Q: What chemical problem does this site pose?

A: The target is the dimerisation/phosphoacceptor domain of a signal transduction histidine kinase from a candidate division KSB1 bacterium. Its helical surface mixes greasy side chains with amides and charges of both signs, so a binder must cover the former while finding partners for the latter. All structures and binding outcomes here are computed, not measured.

Q: The target sequence is: MPSSNDPRAVLAKLAHDLRNPVNTAQLNLEAAEMLAAKSKDANAQRLAKHLRIAASEMQKLKELVIKATEQL

The starting nanobody, our first parent, is: QVQLQESGGGLVQAGGSLRLSCAASGSTSGIIVMGWYRQAPGKEREFVAGISRRGNTDYADSVKGRFTISRDNAKNTVYLQMNSLKPEDTAVYYCAVATLNAVGYFGFGGGGYNYWGQGTQVTVSS

Structure prediction before any mutation:
Amino acid sequence: MPSSNDPRAVLAKLAHDLRNPVNTAQLNLEAAEMLAAKSKDANAQRLAKHLRIAASEMQKLKELVIKATEQL
Amino acid sequence: QVQLQESGGGLVQAGGSLRLSCAASGSTSGIIVMGWYRQAPGKEREFVAGISRRGNTDYADSVKGRFTISRDNAKNTVYLQMNSLKPEDTAVYYCAVATLNAVGYFGFGGGGYNYWGQGTQVTVSS
């Protein structure tokens, strides 16, 4: 039985535990961006841009975790 | 209103491959995520794979590395490429979408899917 101190087991558990919250955040940011983009109001357009940036950073986080586990 | 039409199911031997398609029609501009669920006899419907409008994906652990979800946004169509099929993959496969009209929490496997197809049977023989 692998110990809780095994770095490979710890990283695998962390990557697994992060999957759902990261994916959920990305989906809700995409939905919010779609709603904001429906308005031509200048504030709605700025909000859509901020939401797109937040979603992009969440995708980068997901990819960094995946890349780290592939290097084990 | 969104209508979903699955195709591509059938009978295949273990180790084989199938490609499922699901075309969405109607009011498709609000679709956030398209995905696949499956239900074997006597079991609960389970999440298989999902893909967002921007191409972000998630998979059930049981299918990772064997199944690939993809999407053609111009055709409002999602595909599920199923390789290395096992008898345990035998089920009715349902296409589902979540739209902006849905009430509640959006997640790939966590809910929010408010339109469902009729299902297509996949049978994997040993």

Numbering is sequential along each chain. Binder L100, in CDR3, rests against target A31, M34 and L35. Is the L100S mutant predicted to be worse at binding than the parent?

A: No, they're predicted to be comparable. Serine keeps only L35, but neighbouring binder residues Y105, F106 and G107 rearrange their contacts, perhaps compensating. The parent stays.

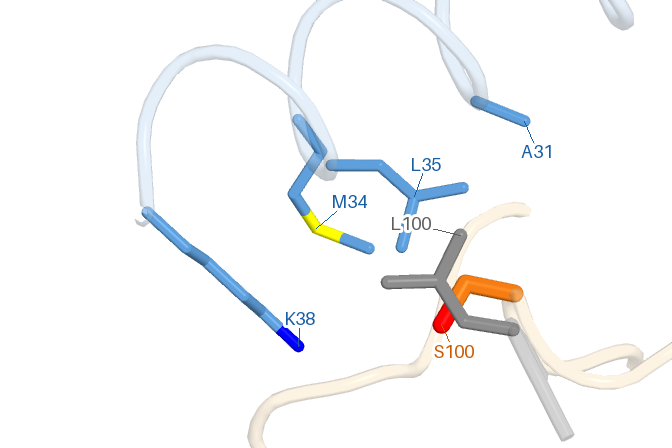
L100S near target A31, M34, L35 and K38, with the old side chain gray, the new one orange and target residues blue. Throughout, dashed lines are the polar contacts of just the one model drawn; the discussion ignores those that don't recur across predictions.

Q: G30 in CDR1 grazes target M34. In CDR2, D58 pairs with target R19 and hydrogen-bonds to N23, while Y59 has no steady contact. Should G30A/D58E/Y59R be avoided?

A: Not necessarily; it's predicted to be neutral, and the parent stays. The longer glutamate keeps R19 and trades N23 for a salt bridge with target K62, possibly an even exchange. The other replacements add no contacts.

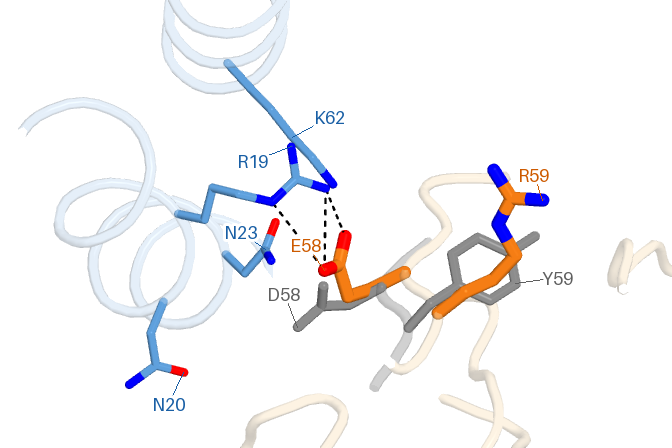
D58E and Y59R near target R19, N20, N23 and K62.

Q: N56 in CDR2 hydrogen-bonds to target E30, and G107 in CDR3 brushes target T24 and L27. Does N56S/G107S undermine what the parent does well?

A: No, the prediction is that it builds on it, making this the new parent. S56 bonds to target Q26 and Q59 instead, while S107 still only brushes the surface. A short hydroxyl may suit those amides, though neither replacement is tested alone.

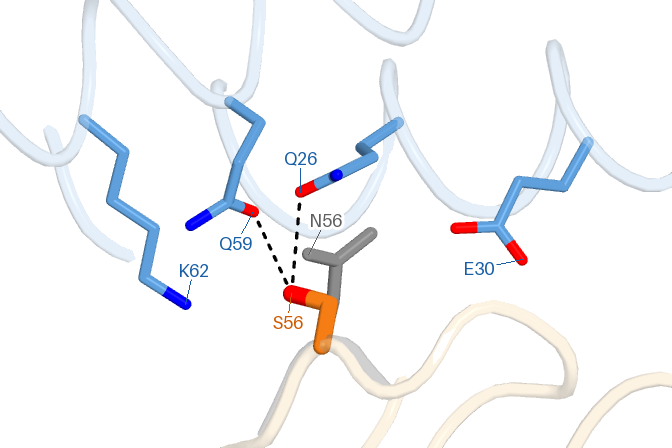
N56S near target Q26, E30, Q59 and K62.

Q: R54 in CDR2 has a backbone hydrogen bond with target E30, lies against E30 and R52, and forms a salt bridge with E33. L100 covers target A31, M34 and L35. With R54K/L100M, is predicted binding tightened or loosened?

A: Loosened, by the look of the model, so the parent stays. Lysine keeps the salt bridge but loses the backbone bond and R52. Methionine swaps A31 for target K38, and binder S56 releases Q59. Either replacement could be responsible.

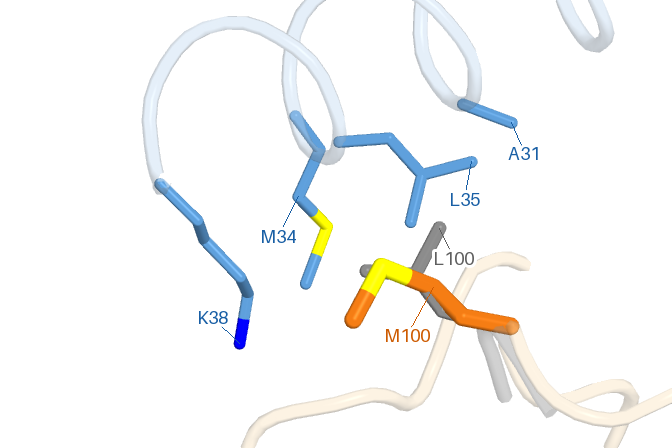
L100M near target A31, M34, L35 and K38.

Q: I32 in CDR1 sits against target A31 and M34. If we introduce I32P, should we expect improvement?

A: Yes, improvement is expected, and this becomes the parent. Proline keeps both contacts. Binder S29 and Y59 gain backbone hydrogen bonds with target K38 and R19 respectively, and binder V33 meets target L27. Proline's ring restricts the backbone and may hold the loop in a favorable shape.

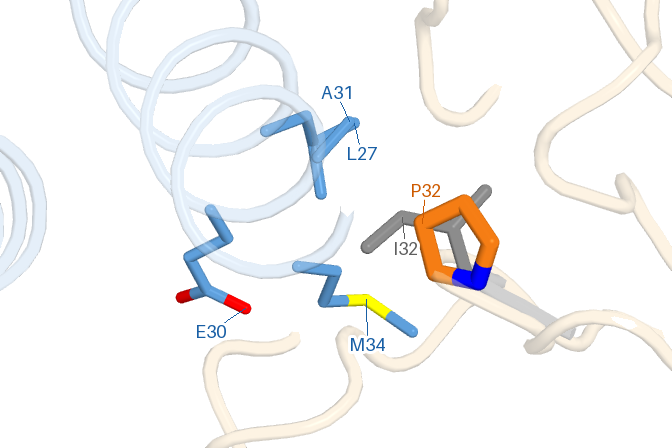
I32P near target L27, E30, A31 and M34.

Q: T99 in CDR3 has no lasting target contact. Is the T99D mutant predicted to bind less well than the parent?

A: No, comparable binding is predicted. Aspartate finds no partner either, so its charge probably matters little here. The parent stays.

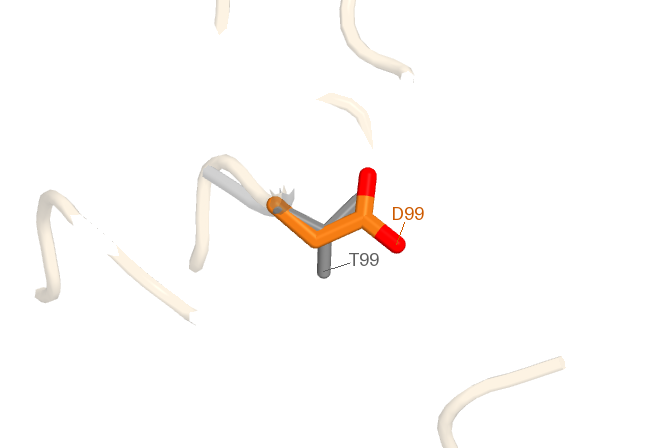
T99D, with no target residue close enough to draw.

Q: In CDR2, R53 touches target M34 and has a backbone bond with E30, while S56 now bonds to target Q26, Q59 and K62. Is R53K/S56K worse than the parent?

A: Yes, it's predicted to be far worse and is dropped. K53 keeps only M34, and K56 loses serine's hydrogen bonds. Binder T57 loses its bond to target K62, and binder Y59 and D61 let go of target R19. A long cation near K62 may displace the loop, though R53K could contribute.

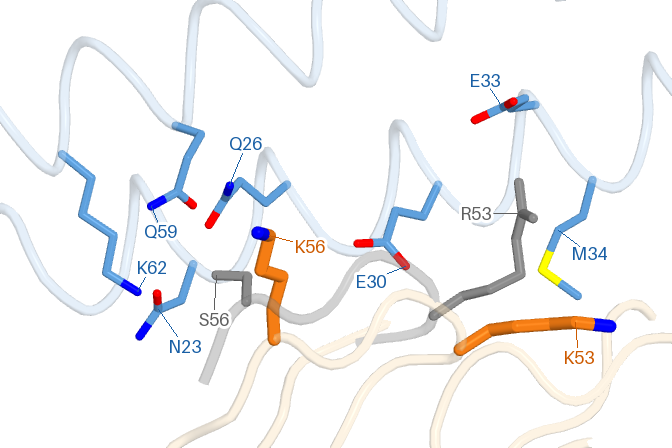
S56K and R53K near target N23, Q26, E30, E33, M34, Q59 and K62.

Q: In CDR2, S52 hydrogen-bonds to target E30, R54 engages E30 and E33, and T57 has a backbone bond with target K62. Should S52H/R54E/T57S be avoided?

A: Yes, predicted binding drops sharply, and the parent stays. The mutant has no reliable modelled placement, so its contacts are unknown. Plausibly, glutamate is repelled by the target's acids and histidine crowds E30.

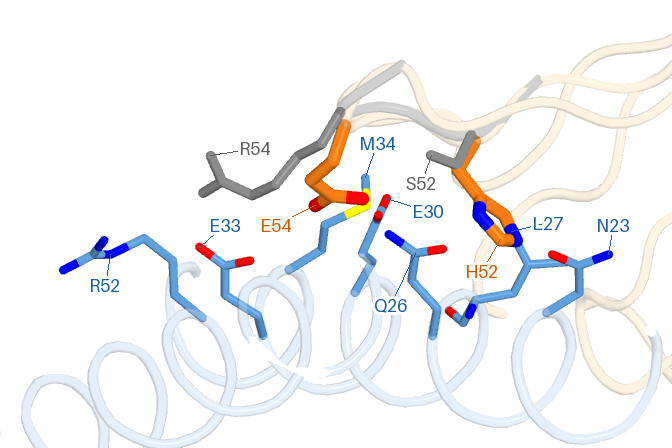
R54E and S52H, laid onto the parent's pose, near target N23, Q26, L27, E30, E33, M34 and R52.

Q: F108 in CDR3 lies against target N23 and L27. Does F108Y undermine the parent's modelled grip?

A: No, it keeps pace in the prediction, and the parent stays. Tyrosine covers the same residues, suggesting that the ring does the work and the hydroxyl adds little.

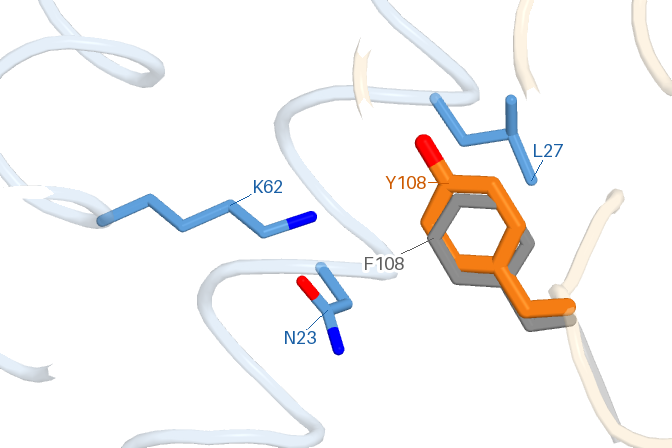
F108Y near target N23, L27 and K62.

Q: S29 in CDR1 has its backbone bond with target K38, and S52 bonds to target E30. With S29D/S52P, is predicted binding tightened or loosened?

A: Greatly loosened, according to the model, so the parent stays. D29 forms a salt bridge with K38, but P52 cannot donate a hydrogen bond and only grazes E30. Binder R54 stops leaning on E30, and binder S56 loses target Q26 while gaining a backbone bond with Q59. Disturbing CDR2 may outweigh the new charge pair.

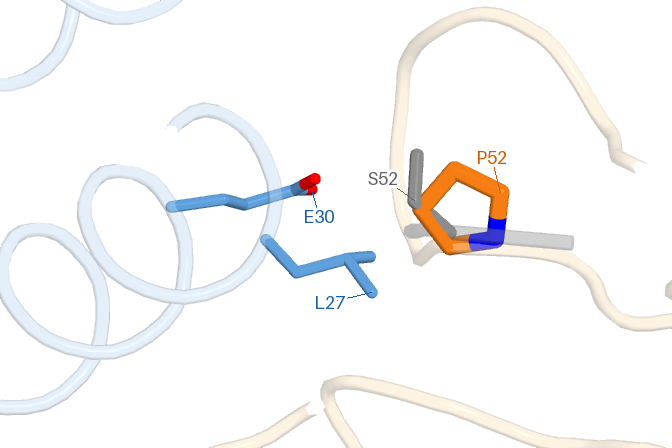
S52P near target L27 and E30.

Q: Again S52 bonds to target E30, and R54 engages E30 and E33. If we introduce S52N/R54Q, should we expect improvement?

A: No, expect a steep decline; the parent stays. N52 keeps the E30 bond and touches target L27, but neutral Q54 merely skims E30 and loses E33. Binder S29, P32 and Y59 also shed contacts. The missing positive charge is a likely cause, though not isolated.

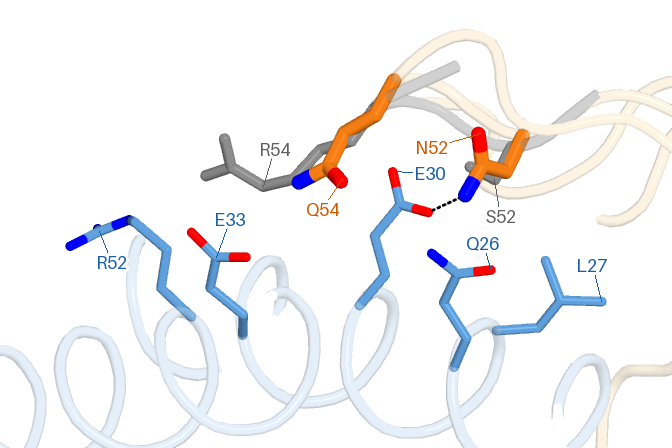
R54Q and S52N near target Q26, L27, E30, E33 and R52.

Q: P32 and L100 both cover target A31 and M34, with L100 also reaching L35. Is the P32I/L100I mutant predicted to bind less well than the parent?

A: Yes, weaker binding is predicted, and the parent stays. Both isoleucines keep those contacts, and binder D58 engages target N23. However, the S29 and Y59 backbone bonds that arrived with proline vanish, which fits the idea that it shapes the interface.

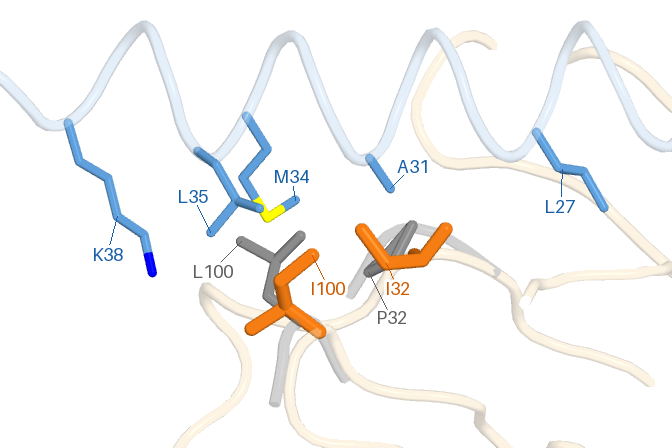
L100I and P32I near target L27, A31, M34, L35 and K38.

Q: Y59 has its backbone bond with target R19. In CDR3, Y105 rests on target T24 and G110 has no steady contact. Is Y59N/Y105R/G110Q worse than the parent?

A: No, it's predicted to be better and becomes the parent. N59 keeps the backbone bond, R105 both rests on and hydrogen-bonds to T24, and Q110 reaches target N20. Binder framework residue K64 no longer sits near the like-charged R19. Long polar side chains may suit this polar end of the site, but the credit cannot be divided.

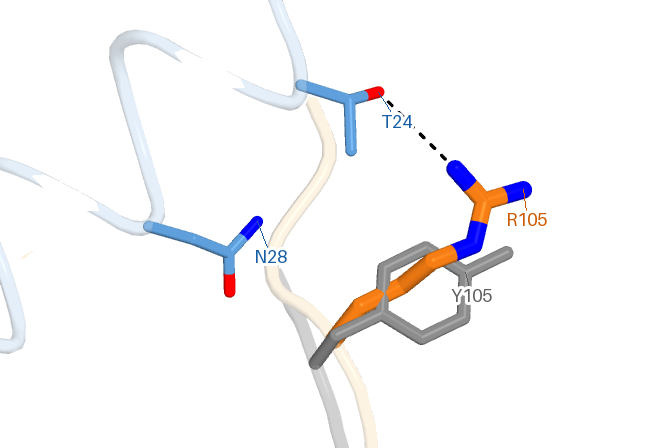
Y105R near target T24 and N28.

Q: R54 engages target E30 and E33, and T57 bonds to target K62. F106 in CDR3 covers target N28 and A31, with a backbone bond to N28. Should R54Y/T57W/F106Q be avoided?

A: Yes, predicted binding falls steeply, so the parent stays. Y54 keeps E30 but reduces the E33 salt bridge to a hydrogen bond, and W57 retains its backbone bond. Q106 shifts to target T24, leaving binder V103 to cover N28 and A31, while binder S29 and P32 lose contacts. Losing the charge and losing the ring may both hurt.

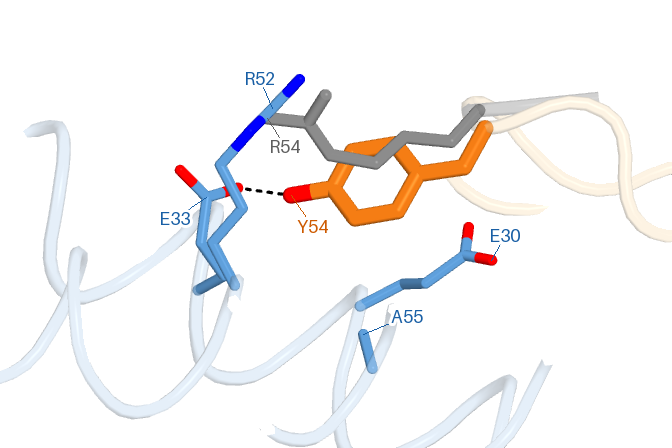
R54Y near target E30, E33, R52 and A55.

Q: P32 nestles against target A31 and M34. Does P32W undermine what the parent does well?

A: Yes, severely in the prediction, and the parent stays. Tryptophan leaves M34 to lie against target L27 and bond to its backbone. Binder F106 moves from target N28 to L27, and S29 releases target K38. The large ring probably pushes both loops out of place.

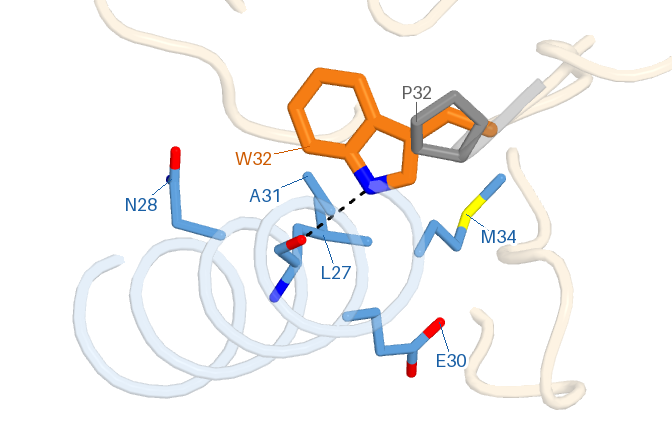
P32W near target L27, N28, E30, A31 and M34.

Q: G30 grazes target M34, R54 engages target E30 and E33, and F106 covers target N28 and A31. With G30D/R54K/F106Y, is predicted binding tightened or loosened?

A: Loosened, as modelled, so the parent stays. D30 pairs with target K38 as binder S29 loses it, and Y106 keeps its contacts and adds target L27. K54 again lacks the backbone bond with E30. Both lysine mutants decline, suggesting that charge alone cannot replace arginine.

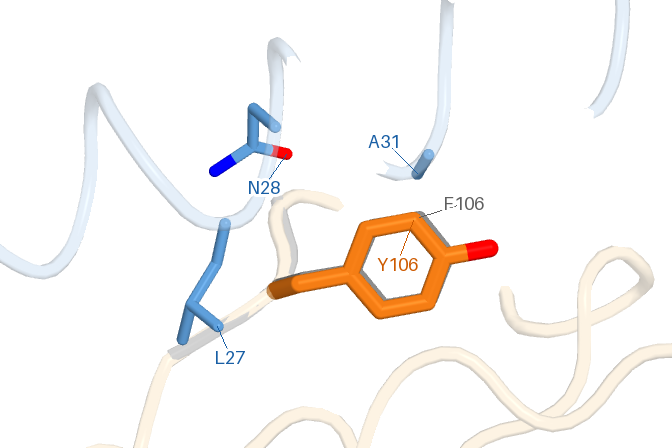
F106Y near target L27, N28 and A31.

Q: P32 touches target A31 and M34, R54 engages target E30 and E33, and S107 brushes target T24 and L27. If we introduce P32L/R54E/S107M, should we expect improvement?

A: No, expect a large decline. L32 adds contact with E30 and M107 gains nothing, while E54 puts a negative charge beside E30 and E33. Binder S29 and Q110 lose their partners. Repulsion and the loss of proline are both plausible causes.

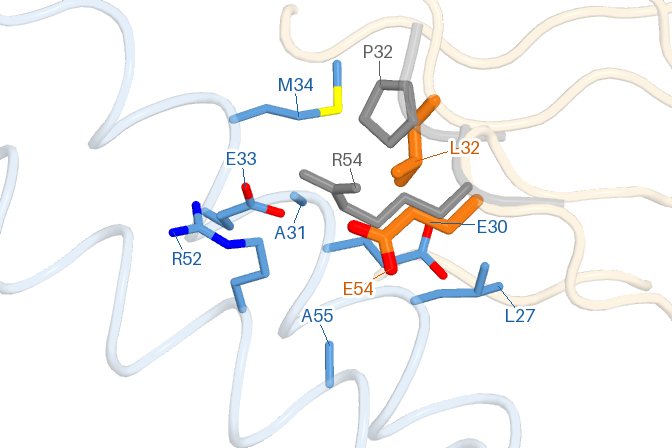
R54E and P32L near target L27, E30, A31, E33, M34, R52 and A55.

Q: Which design is best overall?

A: The parent carrying I32P/N56S/Y59N/Y105R/G107S/G110Q. It is predicted to bind far better than the start, with a confidently modelled interface.

Its sequence is: QVQLQESGGGLVQAGGSLRLSCAASGSTSGIPVMGWYRQAPGKEREFVAGISRRGSTDNADSVKGRFTISRDNAKNTVYLQMNSLKPEDTAVYYCAVATLNAVGRFSFGQGGYNYWGQGTQVTVSS

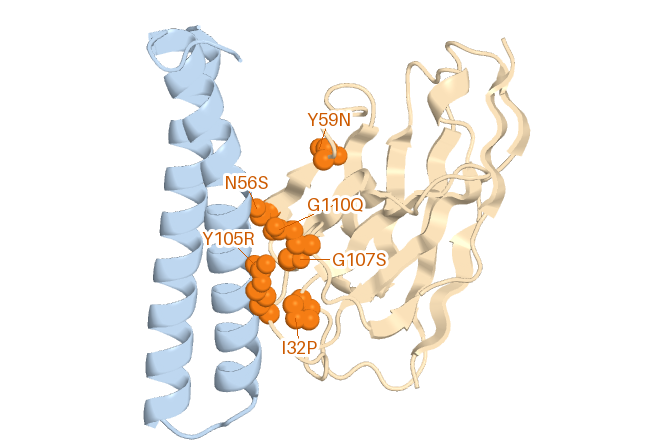
The final complex, with the target pale blue, the binder pale orange and side chains that differ from the start as orange spheres.

Q: What does this target want from a binder?

A: The predictions favor nonpolar cover over target L27, A31 and M34: compact proline at binder position 32, with aromatic rings at 106 and 108. Position 100 shares that patch but tolerates serine.

Around target E30 and E33, they favor serine at binder position 52 and arginine at 54, despite nearby target R52. Every mutant changing either fares worse, though always alongside other replacements. They also favor serine at 56 for target Q26, Q59 and K62, acids at 58 and 61 for target R19, and, as a set with N59, long polar residues at 105 and 110 for target T24 and N20.

They disfavor bulk at 32 and, less certainly, an acid at 54 or lysine at 56. New salt bridges to target K38 do not rescue mutants that lose contacts around E30.